Side-chain replacements in an antibody Fv against a ribonuclease 3 domain

The target is the DRBM domain of ribonuclease 3 from Leuconostoc mesenteroides subsp. mesenteroides.

Target sequence: DFKSRLQERLQTKGSVDIDYQTEKEEQLSDNTQLFEASVSANDKELARGTGKSIKDAEKAAARAALKILED

Starting heavy chain (HC) and light chain (LC), each numbered sequentially: VH: QVQLVQSGAEVKKPGASVKVSCKASGYNFKRYFMHWVRQAPGQGLEWMGRILPYSGKTKYAPRLQDRVTMTRDTSTSTVYMELSSLRSEDTAVYYCARFYRKSILDDDDFDYWGQGTTVTVSS VL: DVVMTQSPLSLPVTLGQPASISCKSSQSLPFLGFFDDVNWFQQRPGQSPRRLIYKASNRDSGVPDRFSGSGSGTDFTLKISRVEAEDVGVYYCMQDLNSLHTFGQGTRLEIK

Folding the sequences together gives this model.
């Protein structure tokens, strides 16, 4: 549920538009498809994440963004 | 190398619409916001809005949001800006621009602009 | 809307002398506490604009080191340490708060 947590955290800092952008990555071993997502706030990238699906990559990006915002 | 090539000059009457195109090449089209900025004769720059080609999601300047529409065609790497209900005050050079991708961690350090499209609105 | 107010609007300068352009915003600009997202653009006669400075003080690659940006909060400055003939043009600040951008009015730099 990291996407919902990120939205809640950013909304406490004001009106913020959150966007995700995901691309497929080439996978050299075992033929597993890997995705990389980025998450942005007001058109500025906060973090990136990877996963075996678009949904998992976006959750990973949201988790990474939450960590950056805690620091 | 990055290129943004815009459609040619337009002459329009008040009340009409204009649609300007911006064809991108030399970079990952879907990944970067495309912005539109206009400049009336002898005047400064005015930001009109932007689109993310990945999703088609837009944001427009509040002054223009009722009259401007931005779209894209990912198969041709082209962005369109349409302005309706034209007035003489809309006479301007219209630019597309790919601003650098911004990050709190890293940034690209170049912007790229189209050559500009002159739109003249005369009665 | 965030209003960006530039001064002066016209700036005649003798070659080799310094130039300074002020840009003031109607509200504080730090993005989530990380940086002031203020950009400076140059538009030479007959050309499309070109960015010189981003995040208030960072110079783009290829921009001569005689250009510098400074400021925070609401007050921002672009300086040219020694003006050259190629610097003729109009200079704009632009803010990028909440994905809504606004430009200052522009400062026309001319050689006198």
């Amino acid at each position: 549920d990291f996407k919902s947590r990120l939205q809640e955290r950013l909304q406490t800092k004001g009106s913020v538009d959150i966007d995700y952008q995901t691309e497929k990555e080439e996978q050299l071993s075992d033929n597993t498809q890997l995705f990389e997502a980025s998450v942005s706030a007001n058109d500025k990238e906060l973090a990136r994440g990877t996963g075996k699906s678009i949904k998992d990559a976006e959750k990973a990006a949201a988790r990474a963004a939450l960590k950056i915002l805690e620091d | 190398q990055v290129q943004l090539v815009q459609s040619g000059a337009e002459v329009k009457k008040p009340g009409a619409s204009v649609k300007v195109s911006c064809k991108a090449s030399g970079y990952n089209f879907k990944r970067y916001f495309m912005h539109w900025v206009r400049q009336a004769p002898g005047q400064g720059l005015e930001w009109m809005g932007r689109i993310l080609p990945y999703s088609g999601k837009t944001k427009y300047a509040p002054r223009l949001q009722d009259r401007v529409t931005m779209t894209r065609d990912t198969s041709t790497s082209t962005v369109y800006m349409e302005l309706s209900s034209l007035r003489s005050e809309d006479t301007a050079v219209y630019y597309c621009a790919r601003f650098y991708r911004k990050s709190i961690l890293d940034d690209d350090d170049f912007d790229y602009w189209g050559q500009g499209t002159t739109v003249t609105v005369s009665s | 809307d965030v209003v960006m107010t530039q001064s002066p609007l016209s700036l005649p300068v003798t070659l080799g002398q310094p130039a300074s352009i002020s840009c003031k915003s109607s509200q504080s600009l730090p993005f989530l506490g990380f940086f002031d997202d203020v950009n400076w653009f140059q538009q030479r006669p007959g050309q499309s604009p070109r960015r010189l400075i981003y995040k208030a003080s960072n110079r783009d690659s290829g921009v001569p080191d005689r250009f510098s940006g400074s400021g925070s909060g609401t007050d921002f400055t672009l300086k040219i340490s020694r003006v050259e003939a190629e610097d003729v043009g109009v200079y704009y600040c632009m803010q990028d708060l909440n994905s809504l951008h606004t430009f200052g009015q522009g400062t026309r730099l001319e050689i006198k």

Every structure and binding outcome here comes from prediction, and none has been measured.

Step 1. Does LC Phe35Arg sacrifice binding strength?

Prediction: Yes, strength falls below that of the starting design. In CDR-L1, the phenylalanine rests against target Lys44, whereas arginine finds no lasting partner. A positive charge probably makes a poor neighbour for that lysine.

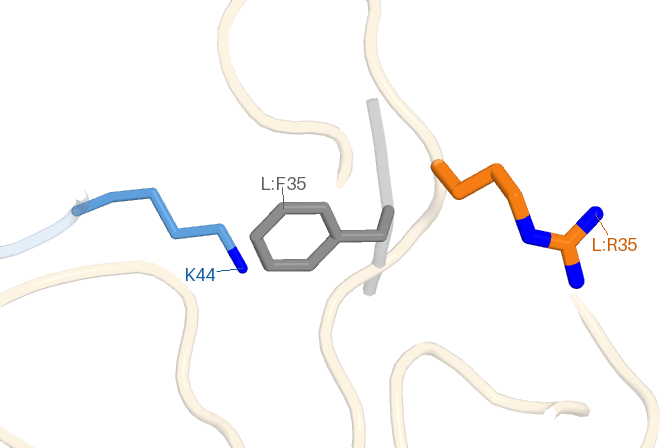
LC Phe35Arg beside target Lys44, with the old side chain gray, the new one orange and the target blue. Only one of the repeated predictions is pictured each time, with dashes for its possible hydrogen bonds; the text counts only contacts that most of the models share.

Step 2. How does LC Asp37Glu rate: helpful, harmful or neutral?

Prediction: Neutral, so the starting design remains the running best. Either acid at this CDR-L1 position lies against target Lys44 and forms a salt bridge with it. Elsewhere, HC Lys102 gains contact with target Asp43, while LC Phe35 loses its contact with target Lys44.

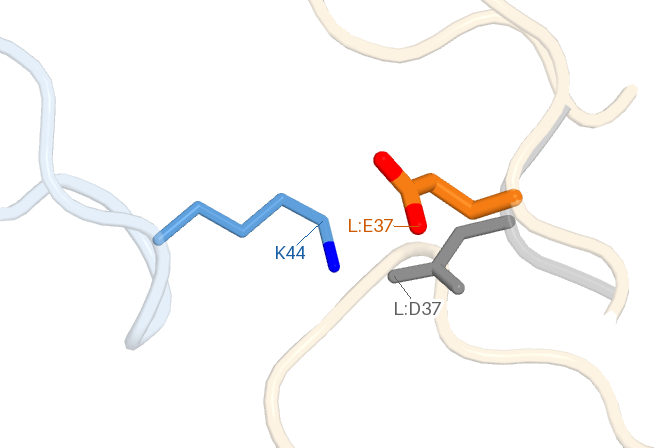
LC Asp37Glu beside target Lys44.

Step 3. Would HC Leu105Pro help or hurt the interaction with the target?

Prediction: It would hurt. This CDR-H3 leucine only grazes target Leu46 and Ile68, and proline makes no stable contact. Nearby, HC Lys102 loses its backbone hydrogen bond to target Glu45, suggesting that proline's rigid ring disturbs the loop's pairing with that strand.

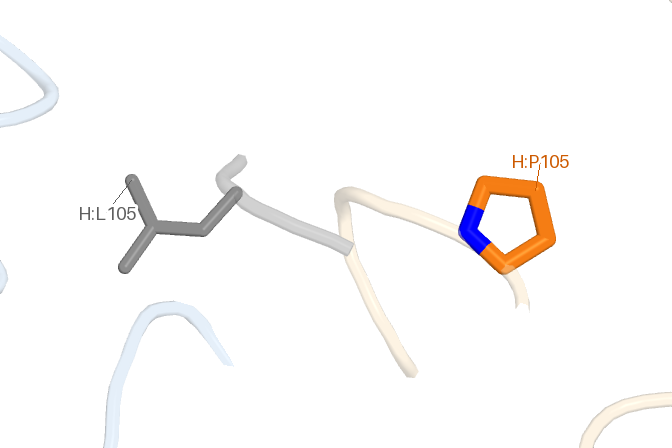
HC Leu105Pro, with the old binder laid onto the new pose.

Step 4. What is the effect of LC Asp37Ala on binding?

Prediction: Positive, and this becomes the running best. Alanine gives up the packing and salt bridge with target Lys44, and HC Arg31 loses its bridge to target Glu23. However, LC Leu97 gains backbone hydrogen bonds to target Asn42 and Lys44. A side chain smaller than either acid may let this part of the target settle against CDR-L3.

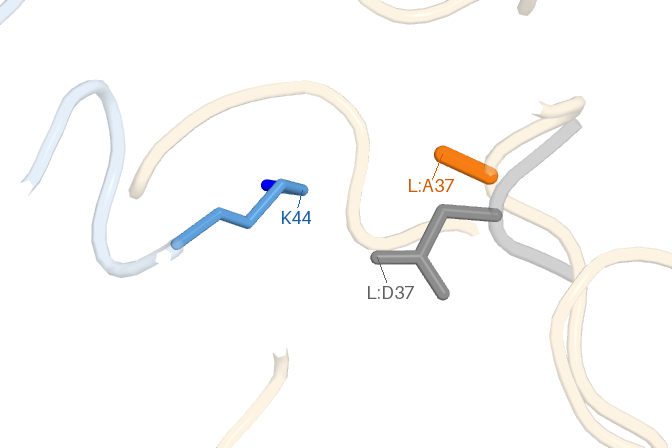
LC Asp37Ala beside target Lys44.

Step 5. What is the call on HC Tyr54His: keep, cut or indifferent?

Prediction: Indifferent; binding is flat, and the running best retains tyrosine. In CDR-H2, tyrosine lies across target Gln21 and Thr22 and hydrogen-bonds to the latter's backbone. Histidine keeps only the Gln21 contact, so the reach to Thr22 seems to add little.

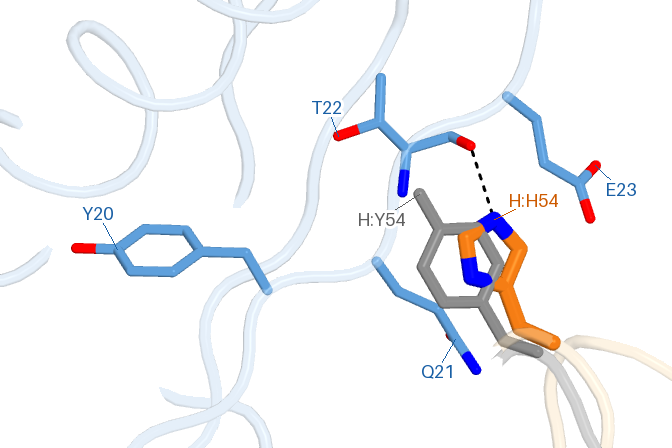
HC Tyr54His with target Tyr20, Gln21, Thr22 and Glu23.

Step 6. Does LC Asn98Gly sacrifice binding strength?

Prediction: No, strength is preserved, though the replacement is not carried forward. In the running best, this CDR-L3 asparagine merely brushes target Asn42 and Lys44, as does glycine. HC Arg31 and Arg101 gain salt bridges to target Glu23, perhaps offsetting a hydrogen bond lost at target Thr22 and packing lost at Leu46.

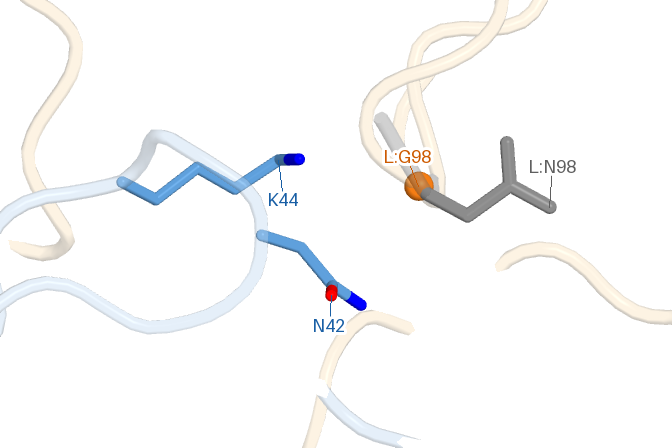
LC Asn98Gly near target Asn42 and Lys44.

Step 7. How does LC Phe31Ile rate: helpful, harmful or neutral?

Prediction: Very harmful. The CDR-L1 phenylalanine covers target Ala41, Lys44 and Leu46, while isoleucine holds none of them steadily. Hydrogen bonds from CDR-L3 to target Lys44 and Asp17 also disappear. Hydrophobicity alone appears insufficient here, where a broad, flat ring can span several side chains.

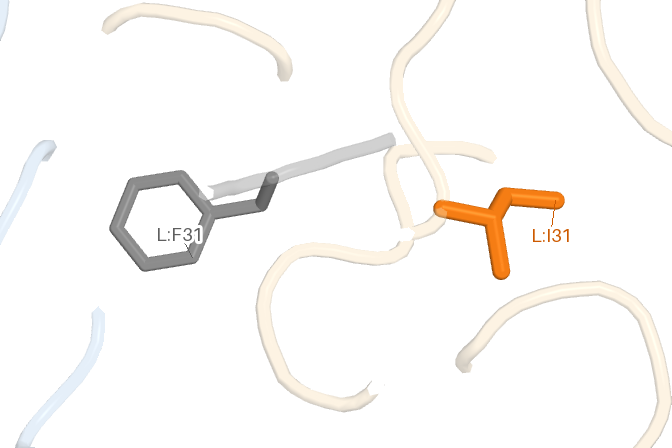
LC Phe31Ile, with the old binder superimposed on the new pose.

Step 8. Would HC Leu105Gly help or hurt the interaction?

Prediction: It would hurt. The leucine's faint contacts with target Leu46 and Ile68 vanish and the binder shifts. HC Ile104 leaves target Leu46, and CDR-H2 loses a hydrogen bond to target Thr22 and a salt bridge to Asp19. Since both rigid proline and flexible glycine fare worse, leucine may serve mainly to support the shape of CDR-H3.

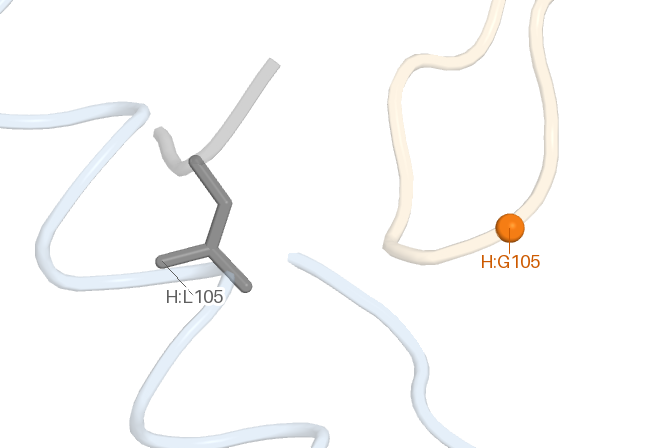
HC Leu105Gly, with the old binder laid onto the new pose.

Step 9. What is the effect of LC Phe35Met on binding, in brief?

Prediction: Strongly negative. Methionine still lies against target Lys44, so its own contact does not explain the drop. Around it, LC Phe31 loses target Leu46, and CDR-L3 loses hydrogen bonds to target Asn42 and Asp17. With arginine also unfavorable, the ring may brace its surroundings in a way flexible chains cannot.

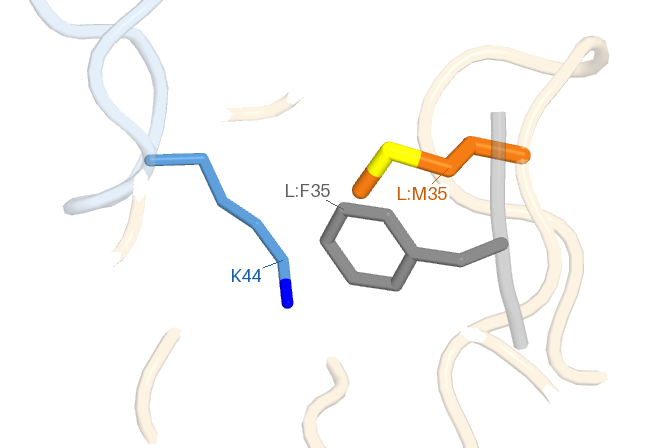
LC Phe35Met beside target Lys44.

Step 10. What is the call on HC Phe33Asn: keep, cut or indifferent?

Prediction: Keep; binding improves, and the replacement joins LC Asp37Ala in the running best. The CDR-H1 phenylalanine presses against target Asp43, which asparagine hardly reaches. HC Lys30 gains a backbone hydrogen bond to target Gln21, and HC Arg31 recovers its salt bridge to target Glu23. A small polar group plausibly suits the charged loop residue better than a bulky nonpolar ring.

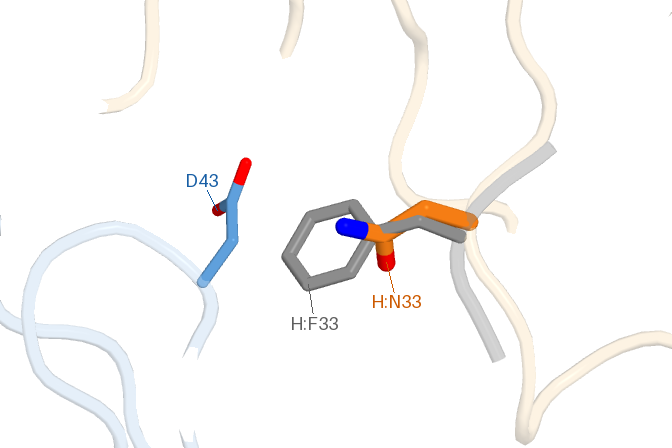
HC Phe33Asn beside target Asp43.

Step 11. Does LC Leu97Val sacrifice binding strength?

Prediction: Yes, strength is sacrificed. With leucine, this CDR-L3 position makes backbone hydrogen bonds to target Asn42 and Lys44; with valine, only the Asn42 bond survives. Valine branches close to the main chain and may nudge it out of alignment.

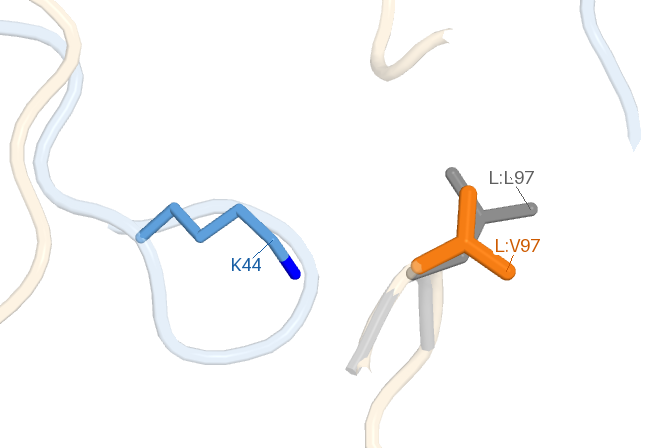
LC Leu97Val near target Lys44.

Step 12. How does HC Ile104Tyr rate: helpful, harmful or neutral?

Prediction: Harmful, by a wide margin. The CDR-H3 isoleucine pairs backbone to backbone with target Glu45 and nestles against Leu46. Tyrosine instead meets target Ala64, with the binder docked differently. The larger ring probably cannot fit while the backbones stay paired.

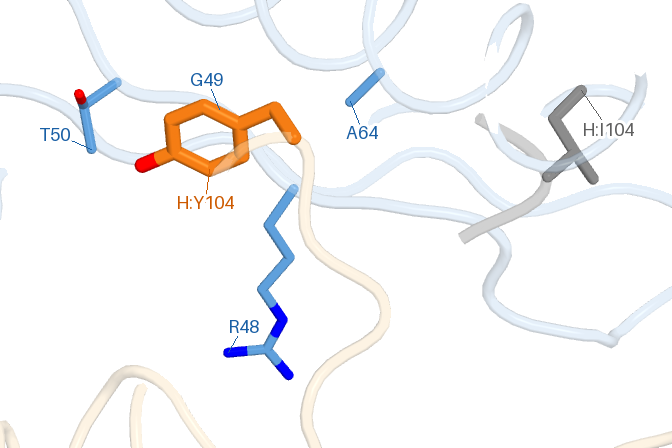
HC Ile104Tyr with target Arg48, Gly49, Thr50 and Ala64, the old binder laid onto the new pose.

Step 13. Would LC Asp96Ser help or hurt the interaction?

Prediction: It would hurt. Both residues make the same backbone hydrogen bond from CDR-L3 to target Lys44, so the contacts offer no clear explanation. Losing a negative charge near that lysine is one possible cause.

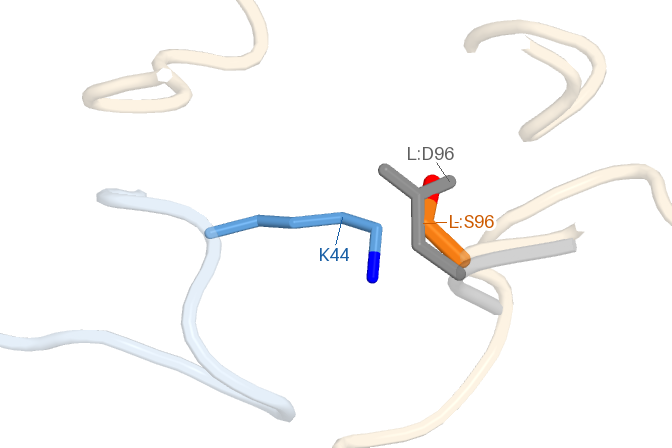
LC Asp96Ser near target Lys44.

Step 14. Briefly, what is the effect of HC Ser103Ile on binding?

Prediction: Sharply negative. Serine, in CDR-H3, only skims target Glu45, whereas isoleucine leans on target Arg48 in a different binding arrangement. The position lies between HC Lys102 and Ile104, both backbone partners of target Glu45, and likely has little room for branched bulk.

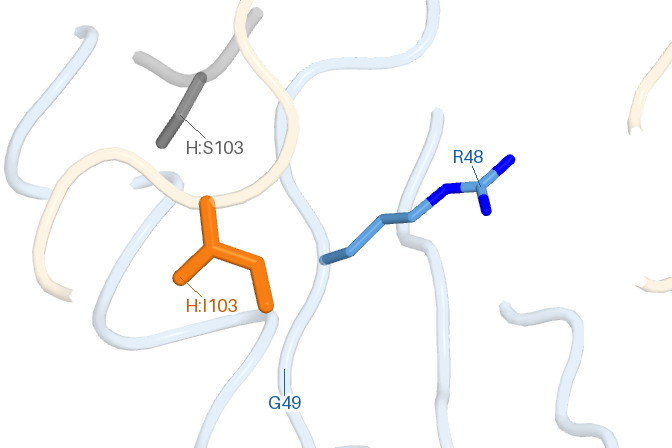
HC Ser103Ile with target Arg48 and Gly49, the old binder laid onto the new pose.

Step 15. What is the call on LC Ser99Thr: keep, cut or indifferent?

Prediction: Indifferent; binding is flat, and serine stays. Both residues carry a hydroxyl, and both hydrogen-bond from CDR-L3 to target Asp17. HC Asn33 gains a hydrogen bond to target Asp43, while LC Phe34 loses contact with target Leu69.

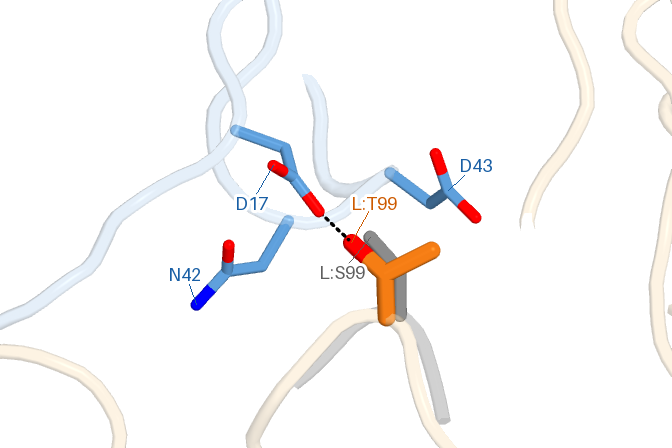
LC Ser99Thr with target Asp17, Asn42 and Asp43.

The overall best design combines LC Asp37Ala and HC Phe33Asn. It is predicted to bind far better than the start, with moderate confidence in the modelled interface.

Final sequences: VH: QVQLVQSGAEVKKPGASVKVSCKASGYNFKRYNMHWVRQAPGQGLEWMGRILPYSGKTKYAPRLQDRVTMTRDTSTSTVYMELSSLRSEDTAVYYCARFYRKSILDDDDFDYWGQGTTVTVSS VL: DVVMTQSPLSLPVTLGQPASISCKSSQSLPFLGFFDAVNWFQQRPGQSPRRLIYKASNRDSGVPDRFSGSGSGTDFTLKISRVEAEDVGVYYCMQDLNSLHTFGQGTRLEIK

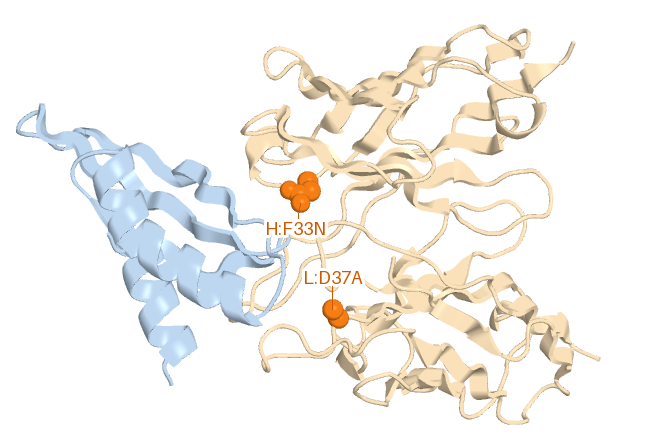
The final complex, with the target pale blue, the binder pale orange, and LC Asp37Ala and HC Phe33Asn as orange spheres.

What does this target want from a binder?

The predictions favor a grip centred on the target's stretch from Ala41 to Leu46. HC Lys102 and Ile104 pair with its backbone, apparently helped by a small serine at HC 103 and leucine at HC 105. Aromatic rings at LC 31 and 35 flank target Lys44, which also takes backbone hydrogen bonds from LC Asp96 and Leu97. Alanine is preferred over an acid at LC 37, and polar asparagine over phenylalanine at HC 33.

Around this core, positive HC residues meet target acids: Arg31 with Glu23, Arg50 with Asp43, Lys57 with Asp19, Lys59 with Asp17, and Arg101 with Glu23 and Glu45. Nonpolar LC Leu32 and Phe34 rest on the target's helices. No step tests these positions directly.

The predictions tolerate histidine at HC 54, glycine at LC 98 and threonine at LC 99. They argue against removing the rings at LC 31 or 35, adding bulk at HC 103 or 104, and placing proline or glycine at HC 105, serine at LC 96 or valine at LC 97.